# Reading a Helix Against a Greasy Groove

## The target and its site

The target is an effector-binding domain-containing protein from Actinoplanes, possibly just one domain of it. The binder is a minibinder of 77 residues. Both chains are numbered in sequence from their first residue.

Target sequence: MEPTIVQCAEQPYVGRRESITMIEFARVADHLPTMFSGLAQRGVHVTGAPFFRYRMIDMAAEMVVEAGIPVAGPVQVEPPLFVDKLPAGRYATVTHVGHPDGLMAVTARLLDWAQRKGLAWDMTPTPTGERWSARLEILMTNPAEQPDMHKWETVLLFKLAD

Starting binder sequence: MSSRFRRELEELEEQLERLLERYPNEDTREMLRRLRDYRENGEDTDDETDEEAIMFFGYHLKYLIYMYSWIDEYLRR

Predicted starting complex, target first:
């Protein structure tokens, strides 16, 4: 799939945040099914696919990663859950259809594509890493309904500088 | 390979082994084989190569855990 630029509206979501090392990604992945089930049981209107949001990318220290579920509007949640918003604005996006073991390569190609286009990310360098306004992996496929990972659809959605 | 990266790969291997024990499946078996092969052949790898490998295995393990967490949640209900 070819990358594109899209304009997105502000998007409320229910999140759960973890500070992890690169060997602890499992700790953030475990949250999405129970978060989804809990919101559904409360009758909260879910408006899209679940996602991971990368707030801090740091290979030498801890990464800050959120598990997120988009919702229609303000909801009441209890810690460790929180409510936040994805910022409105322009995003670079690409869809990967296939096994997730290809996603690191797709990410690298999206980053390279934006660089070749002279686009700037809404990202602030830190001494050991990068703080991103919104860098998402959106999980379009429900694994319980489609366990064949070669048929999964994953959307990368990275906020551009305004 | 530094002792830090060797320890991190061992921890990832243990996570894959636990996942495979709970959810026998070919995707996890293949990832475990690839990780074991990397460890067996990586005694003279540099830090940049090892860091990339750890990121690859950790990142992919995220999606395996995501998959089986959903399947487990649906089976409990």
């Amino acid at each position: 799939m070819e990358p594109t630029i899209v304009q997105c509206a502000e998007q409320p979501y229910v999140g759960r945040r973890e500070s992890i090392t690169m060997i602890e990604f499992a700790r953030v992945a475990d949250h999405l099914p129970t978060m989804f089930s809990g919101l559904a049981q409360r009758g909260v209107h879910v408006t899209g696919a679940p996602f991971f949001r990368y707030r801090m990318i740091d290979m030498a220290a801890e990464m800050v990663v959120e598990a997120g579920i988009p919702v229609a509007g303000p909801v009441q949640v209890e810690p460790p859950l929180f409510v936040d918003k994805l910022p409105a604005g322009r995003y670079a996006t690409v869809t990967h259809v296939g096994h997730p073991d290809g996603l690191m390569a797709v990410t690298a190609r999206l980053l390279d594509w934006a660089q070749r286009k002279g686009l700037a990310w809404d990202m602030t360098p830190t001494p050991t890493g990068e703080r991103w306004s919104a860098r998402l992996e959106i999980l379009m496929t429900n694994p319980a309904e489609q366990p064949d990972m070669h048929k999964w659809e994953t959307v990368l959605l990275f906020k551009l500088a305004d | 390979m530094s002792s830090r990266f060797r320890r991190e790969l061992e921890e990832l291997e243990e996570q894959l082994e636990r996942l495979l024990e709970r959810y026998p499946n070919e995707d996890t078996r293949e990832m475990l084989r690839r990780l074991r092969d990397y460890r067996e052949n990586g005694e003279d790898t540099d830090d940049e190569t090892d860091e990339e490998a750890i990121m690859f295995f950790g990142y992919h393990l995220k999606y395996l855990i995501y998959m089986y967490s959903w399947i487990d949640e649906y089976l409990r209900r």

What does the site offer? Much of it is greasy. Target helices contribute F25, A26, A29, L32, P33 and F36, along with L103, M104 and M149. Strands add F52, Y54 and L139, and loops add M22, I23, P143, P147 and W152. Polar and charged groups are set among them: D30, S37, D101, E137 and N142. A binder here has to cover hydrophobic surface while giving those groups suitable partners.

The starting binder does most of this with its third helix, while its first helix leans on the target's I23 and R34 in its second helix pairs with the target's D101. Each mutant below is compared with the incumbent, meaning the best design so far, and its edits carry forward only if it takes that place. Structures and outcomes alike are computed, not measured, so any of these predictions may be mistaken, and whether any design really binds is unknown.

## Position 63 and the first helix

What happens when a tyrosine surrounded by mixed chemistry becomes a methionine? The first mutant carries Y63M and S69K, both in binder helix 3. Y63 packs against the target's P100, L103, L139 and W152 and hydrogen-bonds to E137; S69 sits against P33. The result is a predicted loss, and the incumbent stays. M63 keeps only P100 and L139, while K69 holds P33 and adds D30. Methionine cannot replace the hydrogen bond to E137, which may be part of the cost, though the paired edits leave the blame unassigned.

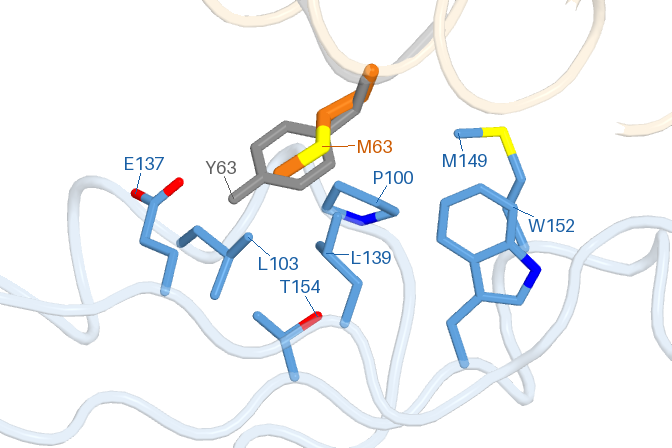
Close-up of Y63M, with the old side chain in gray, the new one in orange and target residues including P100, L103, E137, L139 and W152 in blue. These views use one predicted model apiece and draw its polar contacts as dashes; the description keeps to bonds found in a majority of the models.

Can the first helix give up a little bulk? This mutant combines L12V, in helix 1, with E51A, near the start of helix 3. L12 packs on the target's I23; E51 only grazes M59. It comes out behind in the prediction, so neither edit is kept. V12 still reaches I23, and A51 touches nothing steadily. Elsewhere, the binder's R34 loses its salt bridge with D101, and D27 loses its packing on M149. Losing a charge pair could explain the drop, but which edit disturbs it is unclear.

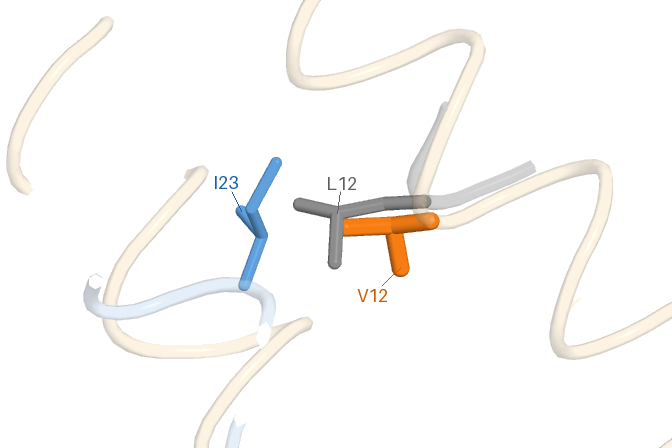
Close-up of L12V beside the target's I23.

Back at position 63, what if the tyrosine becomes leucine and nothing else changes? Y63L starts from the same contacts as before: P100, L103, L139 and W152, plus the hydrogen bond to E137. Predicted affinity decreases, and Y63 remains. L63 packs only on P100. With no second edit to share the blame, the loss belongs to this position: leucine is hydrophobic, but it has neither the aromatic ring nor the hydroxyl that lets tyrosine serve both the greasy surface and E137.

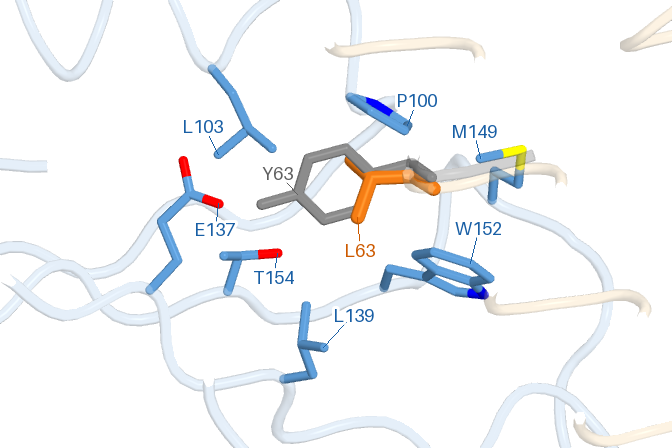
Close-up of Y63L among target residues P100, L103, E137, L139 and W152.

## Along helix 3, from M59 to A144

Does it matter if two charges are rearranged on helix 3? The next mutant has E51K and S69E. In the incumbent, E51 grazes the target's M59 and S69 packs on P33. The predicted effect is close to neutral, and the incumbent holds its place. K51 grazes M22 and M59, while E69 lies near D30, a residue of like charge. That should be unfavorable, but the binder's W70 gains packing on L32 and a hydrogen bond to N142, and M55 gains F25, as Y63 loses W152. These shifts may offset one another.

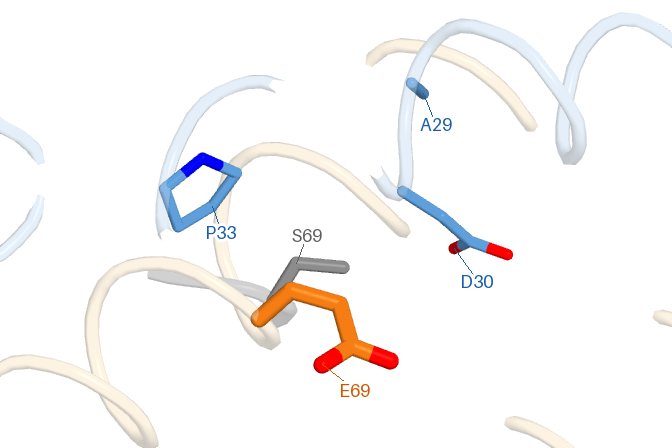
Close-up of S69E near the target's A29, D30 and P33.

How much depends on a second tyrosine near E137? Y59T removes a ring that packs on the target's L103, M104 and E137 and hydrogen-bonds to E137. Surprisingly, there is almost no predicted change, and Y59 stays in the incumbent. T59 merely brushes M22. Meanwhile the binder's R4 forms a hydrogen bond to the backbone of M59, Y63 packs on E137, and D27 leaves M149. The new contacts may compensate, though they do not fully account for so small an effect.

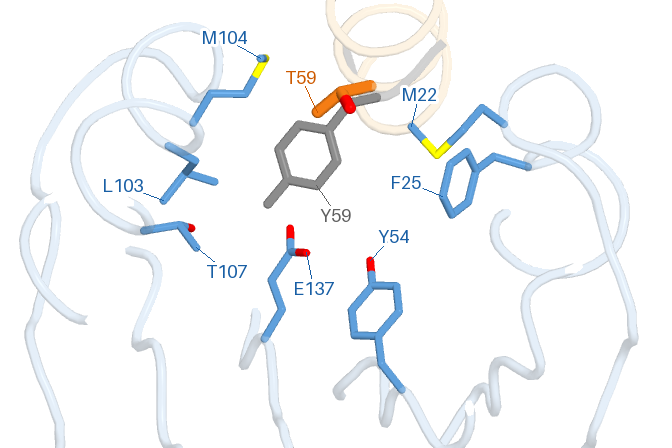
Close-up of Y59T, with target residues including M22, L103, M104 and E137.

What if two tyrosines each lose a hydroxyl and keep the ring? The edits are Y66F and Y74F, toward the end of helix 3. Y66 packs on the target's L32, L139, P143 and W152; Y74 packs on A144. This mutant comes out ahead in the prediction, and it becomes the incumbent with both phenylalanines. F66 keeps all four of its partners, while F74 moves to P33, F36 and S37. W70 also gains L32, P50 and a hydrogen bond to N142, although F56 loses M104 and S69 loses its packing on P33. Phenylalanine's less polar ring probably suits this greasy surface, but the share owed to each edit is unknown.

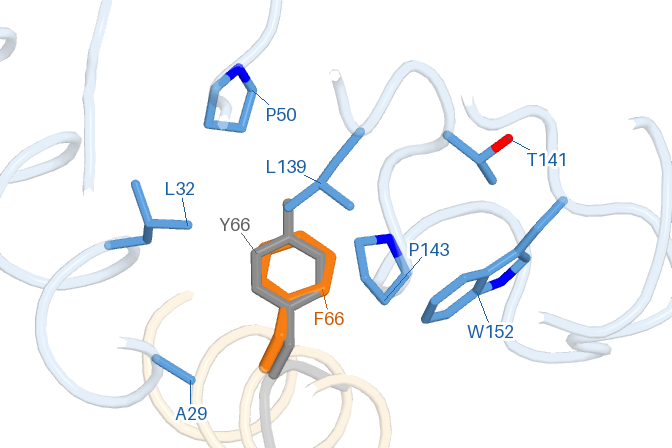
Close-up of Y66F among target residues L32, L139, P143 and W152.

## The P33 edge and the outer positions

Can a proline sit where a glutamate now works? E73P is a single edit in helix 3. E73 packs on the target's P33, T34 and S37 and hydrogen-bonds to S37. The answer is a predicted loss, so E73 is retained. P73 has no steady contact with the target. The binder's F74 also leaves P33 and F36, and W70 leaves P50, while E51 and I54 gain M22 and M55 gains F25. Proline fits poorly inside a helix and has no polar side-chain group for S37, so both traits may contribute.

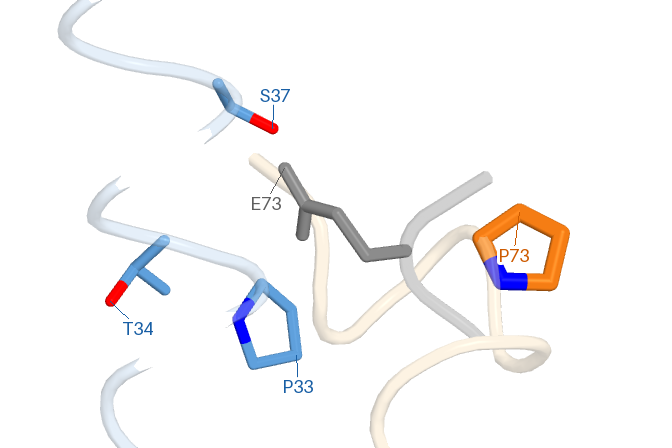
Close-up of E73P beside the target's P33, T34 and S37.

Is any hydrophobic side chain good enough at position 66? Here F66L is joined by R77T at the binder's far end. F66 packs on the target's L32, L139, P143 and W152, whereas R77 has no steady contact. Predicted affinity decreases sharply, and the incumbent is unchanged. L66 keeps L32 and L139 but drops P143 and W152; T77 just brushes S37. The binder's I65 also loses A29 and D30. Leucine lacks the flat aromatic ring, a likely handicap here, though R77T shares the trial.

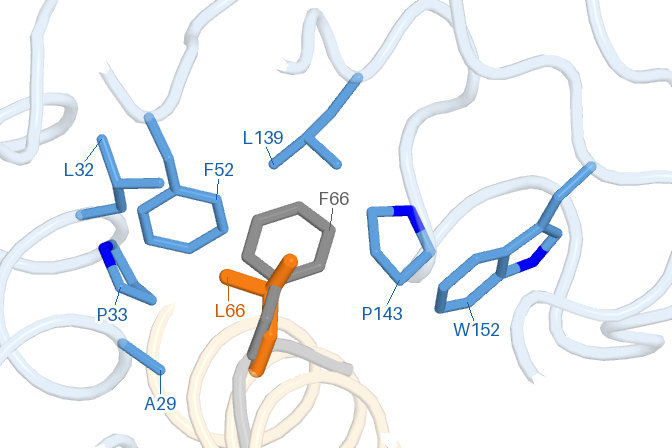
Close-up of F66L with the target's L32, L139, P143 and W152 nearby.

What follows when two polar residues turn hydrophobic? The mutant carries Q15W in helix 1 and S69V in helix 3. Q15 hydrogen-bonds to the backbone of the target's I23, and S69 lightly touches A29, D30 and P33. There is a large predicted loss, and both original residues stay. The model offers no trustworthy placement for this mutant, so there are no new contacts to interpret. Tryptophan is much bulkier than glutamine, which may be a problem at position 15, but the two edits cannot be separated.

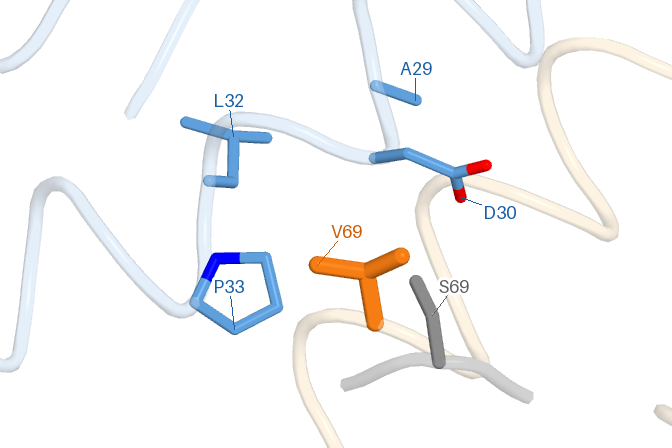
Close-up of S69V near the target's A29, D30, L32 and P33.

Would a greasy residue serve better than a charged one beside I23? E8V answers for helix 1, alongside R77S at the far end. E8 packs on the target's I23; R77 has no steady partner. The predicted effect is negative, and neither edit is carried forward. V8 still packs on I23, S77 remains without a steady contact, and the binder's H60 even gains a hydrogen bond to D101. The contacts give no clear reason for the drop.

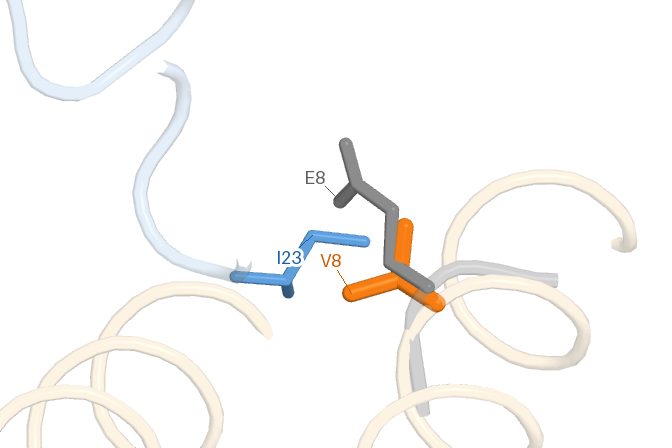
Close-up of E8V beside the target's I23.

## From W152 across to F52

Can a charged side chain replace a greasy one among hydrophobic neighbors? M67K tests this in helix 3, with no other edit. M67 packs on the target's P143, P147, M149 and W152. The mutant shows a predicted gain and becomes the incumbent, so K67 now joins F66 and F74. K67 keeps P147, M149 and W152, gives up P143, and adds a hydrogen bond to the backbone of P147; D27 loses its packing on M149. Lysine's long carbon chain can probably cover the greasy surface while its charged end finds a polar partner.

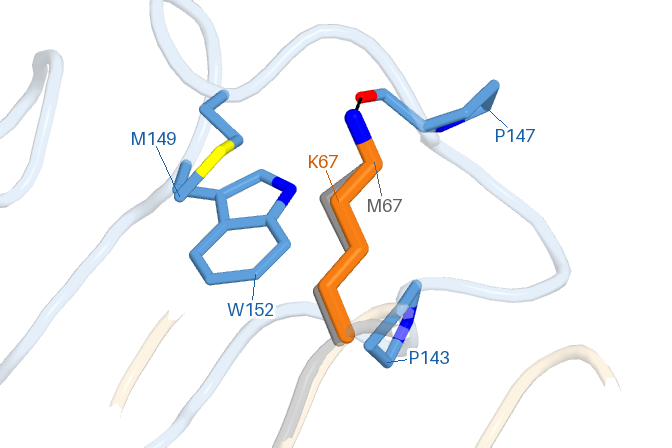
Close-up of M67K among the target's P143, P147, M149 and W152.

What happens when two well-connected polar residues are changed together? This mutant has K62N and E73M. K62 packs on the target's F25 and F52, hydrogen-bonds to Y54 and forms a salt bridge with E137. E73 packs on P33, T34 and S37 and hydrogen-bonds to S37. It falls far behind in the prediction, so K62 and E73 remain. Again the modelled complex is too uncertain to supply new contacts. Asparagine is shorter and uncharged, so it cannot keep the salt bridge, and methionine cannot keep the hydrogen bond to S37. Either loss, or both, may matter.

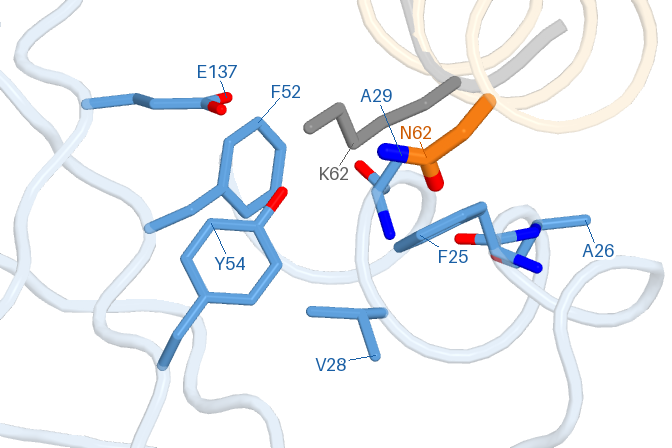
Close-up of K62N, with the variant laid onto the earlier design's pose near the target's F25, F52, Y54 and E137.

If lysine is accepted at 67, does it also suit its neighbor at 66? The edits are F66K and L64M. F66 packs on the target's L32, L139, P143 and W152, and L64 packs on M149. Predicted affinity decreases, and F66 and L64 stay. K66 holds only L139 and P143, while M64 still packs on M149. Around them, R4 gains a hydrogen bond to the backbone of M59 and D27 gains one to H99, yet Y59 loses L103 and H60 loses D101. Putting a charge in place of an aromatic ring at this greasy spot is a plausible cause, though L64M is present too.

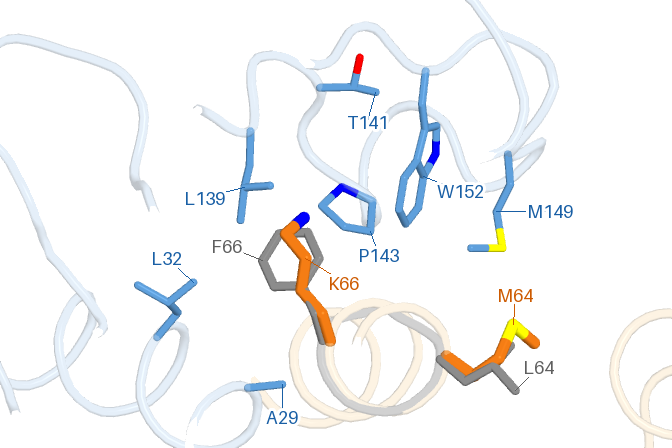
Close-up of F66K and L64M, with target residues including L32, L139, P143, M149 and W152.

## Helix faces toward M104, P33, A26 and M149

Can position 73 accept a different polar residue? E73N arrives with F56V, both in helix 3. E73 packs on the target's P33, T34 and S37 and hydrogen-bonds to S37; F56 only grazes D101 and M104. The prediction barely moves, and the incumbent keeps both residues. N73 packs on P33, hydrogen-bonds to its backbone and still hydrogen-bonds to S37, while V56 packs on M104. Asparagine is smaller than glutamate but also polar, which may be why the link to S37 survives.

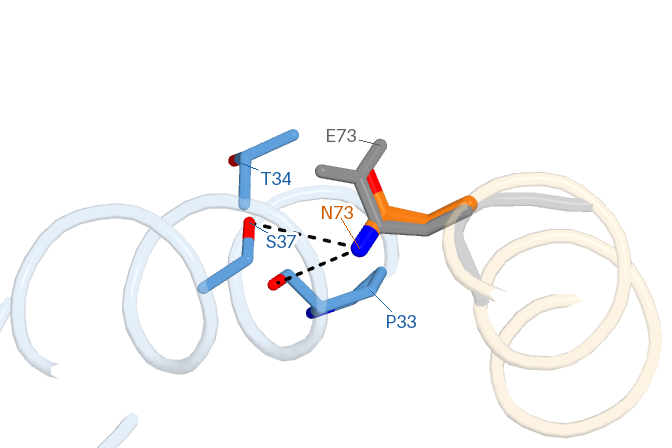
Close-up of E73N beside the target's P33, T34 and S37.

And if position 66 gets a long, flexible, uncharged side chain? F66M stands alone here. F66 packs on the target's L32, L139, P143 and W152. The mutant comes out behind in the prediction, and F66 is kept. M66 holds L139, P143 and W152 and picks up A29, but loses L32. Nearby, F74 exchanges P33 and S37 for A144. The number of contacts at position 66 is unchanged, so what seems to be missing is the aromatic ring.

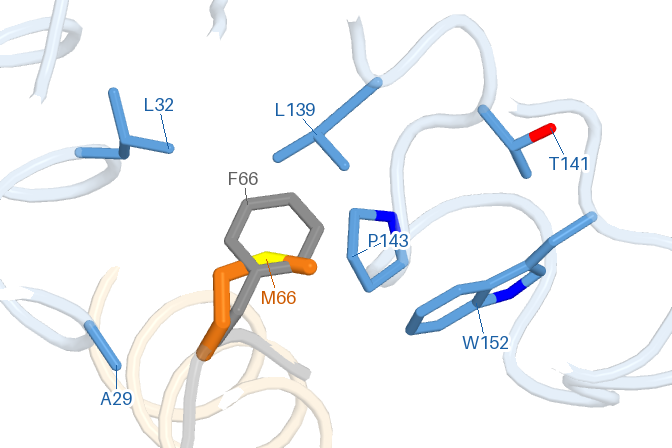
Close-up of F66M among the target's A29, L32, L139, P143 and W152.

Does filling an empty spot with a new side chain help? This mutant adds one with G58E and trims another with I65V. G58 grazes the target's M22 and F25; I65 packs on A26, A29 and D30. The prediction calls it roughly even, and neither edit is adopted. E58 packs on I23 and F25 and hydrogen-bonds to the backbone of F25, while V65 keeps all three old partners. R22 even gains a salt bridge with D30. Why so many added contacts bring no predicted gain is not evident from the structure.

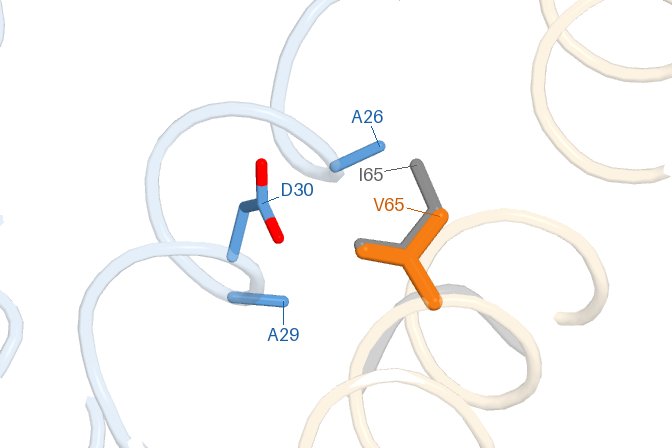
Close-up of I65V, in the mutant that also carries G58E, near the target's A26, A29 and D30.

Does one extra carbon matter at the edge? D27E, in helix 2, lengthens a side chain that only grazes the target's M149. Predicted affinity hardly shifts, and D27 stays. E27 also just grazes M149, although the binder's L64 loses its packing there. Since the charge is preserved and the contact is slight either way, a small effect is unsurprising.

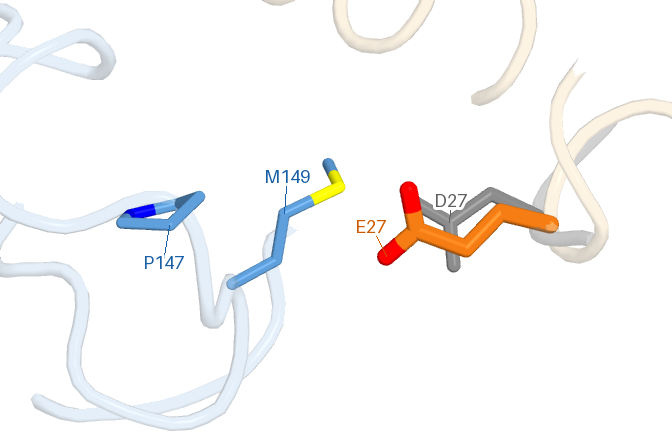
Close-up of D27E near the target's P147 and M149.

What does I65V do without a partner edit? I65 packs on the target's A26, A29 and D30. The mutant is on a par with the incumbent in the prediction, and I65 remains. V65 makes the same three contacts, and E51 gains packing on M59. Valine is a slightly smaller hydrophobic residue, evidently still large enough to cover this patch in the model.

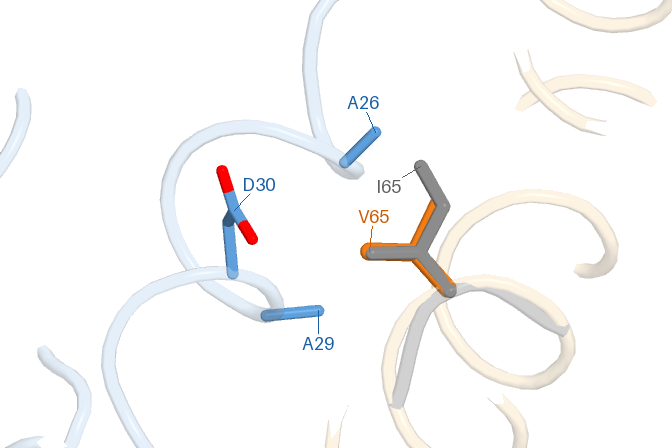
Close-up of I65V as a single edit near the target's A26, A29 and D30.

## What this target wants from a binder

The overall best is the incumbent with Y66F, Y74F and M67K, which also shows a predicted gain over the starting design.

Final binder sequence: MSSRFRRELEELEEQLERLLERYPNEDTREMLRRLRDYRENGEDTDDETDEEAIMFFGYHLKYLIFKYSWIDEFLRR

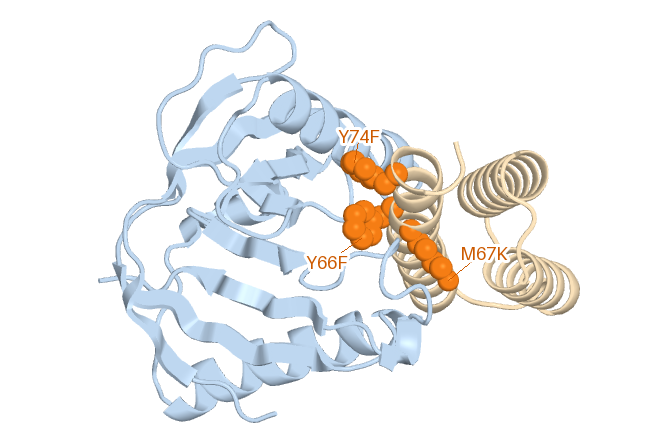
The whole final complex, with the target in pale blue, the binder in pale orange and the side chains that differ from the start as orange spheres.

The predictions favor a third helix that carries most of the interface. At position 66, they favor an aromatic ring against L32, L139, P143 and W152. Methionine alone does worse there, and leucine and lysine also do worse, each alongside another edit. Position 63 favors tyrosine, whose ring and hydroxyl serve both the hydrophobic surface and E137; leucine alone is costly, and methionine, in a paired mutant, is no better.

Position 67 favors a long side chain with a polar end, such as lysine. At 73, a polar residue able to reach S37 looks sensible: proline is a poor choice, asparagine appears tolerable alongside F56V, and methionine falls in a badly predicted pair. At 62, keeping lysine for E137 is prudent, though its replacement was never tested alone.

Other places are more forgiving. Isoleucine and valine look interchangeable at 65, as do aspartate and glutamate at 27, and even threonine for tyrosine at 59 costs little. At 8, 12, 15 and 69, paired edits leave the lesson open.

The broader advice is to match side chains to their surroundings, not to count contacts. What the predictions warn against is losing the ring at 66 or 63, or placing a proline within the helix at 73.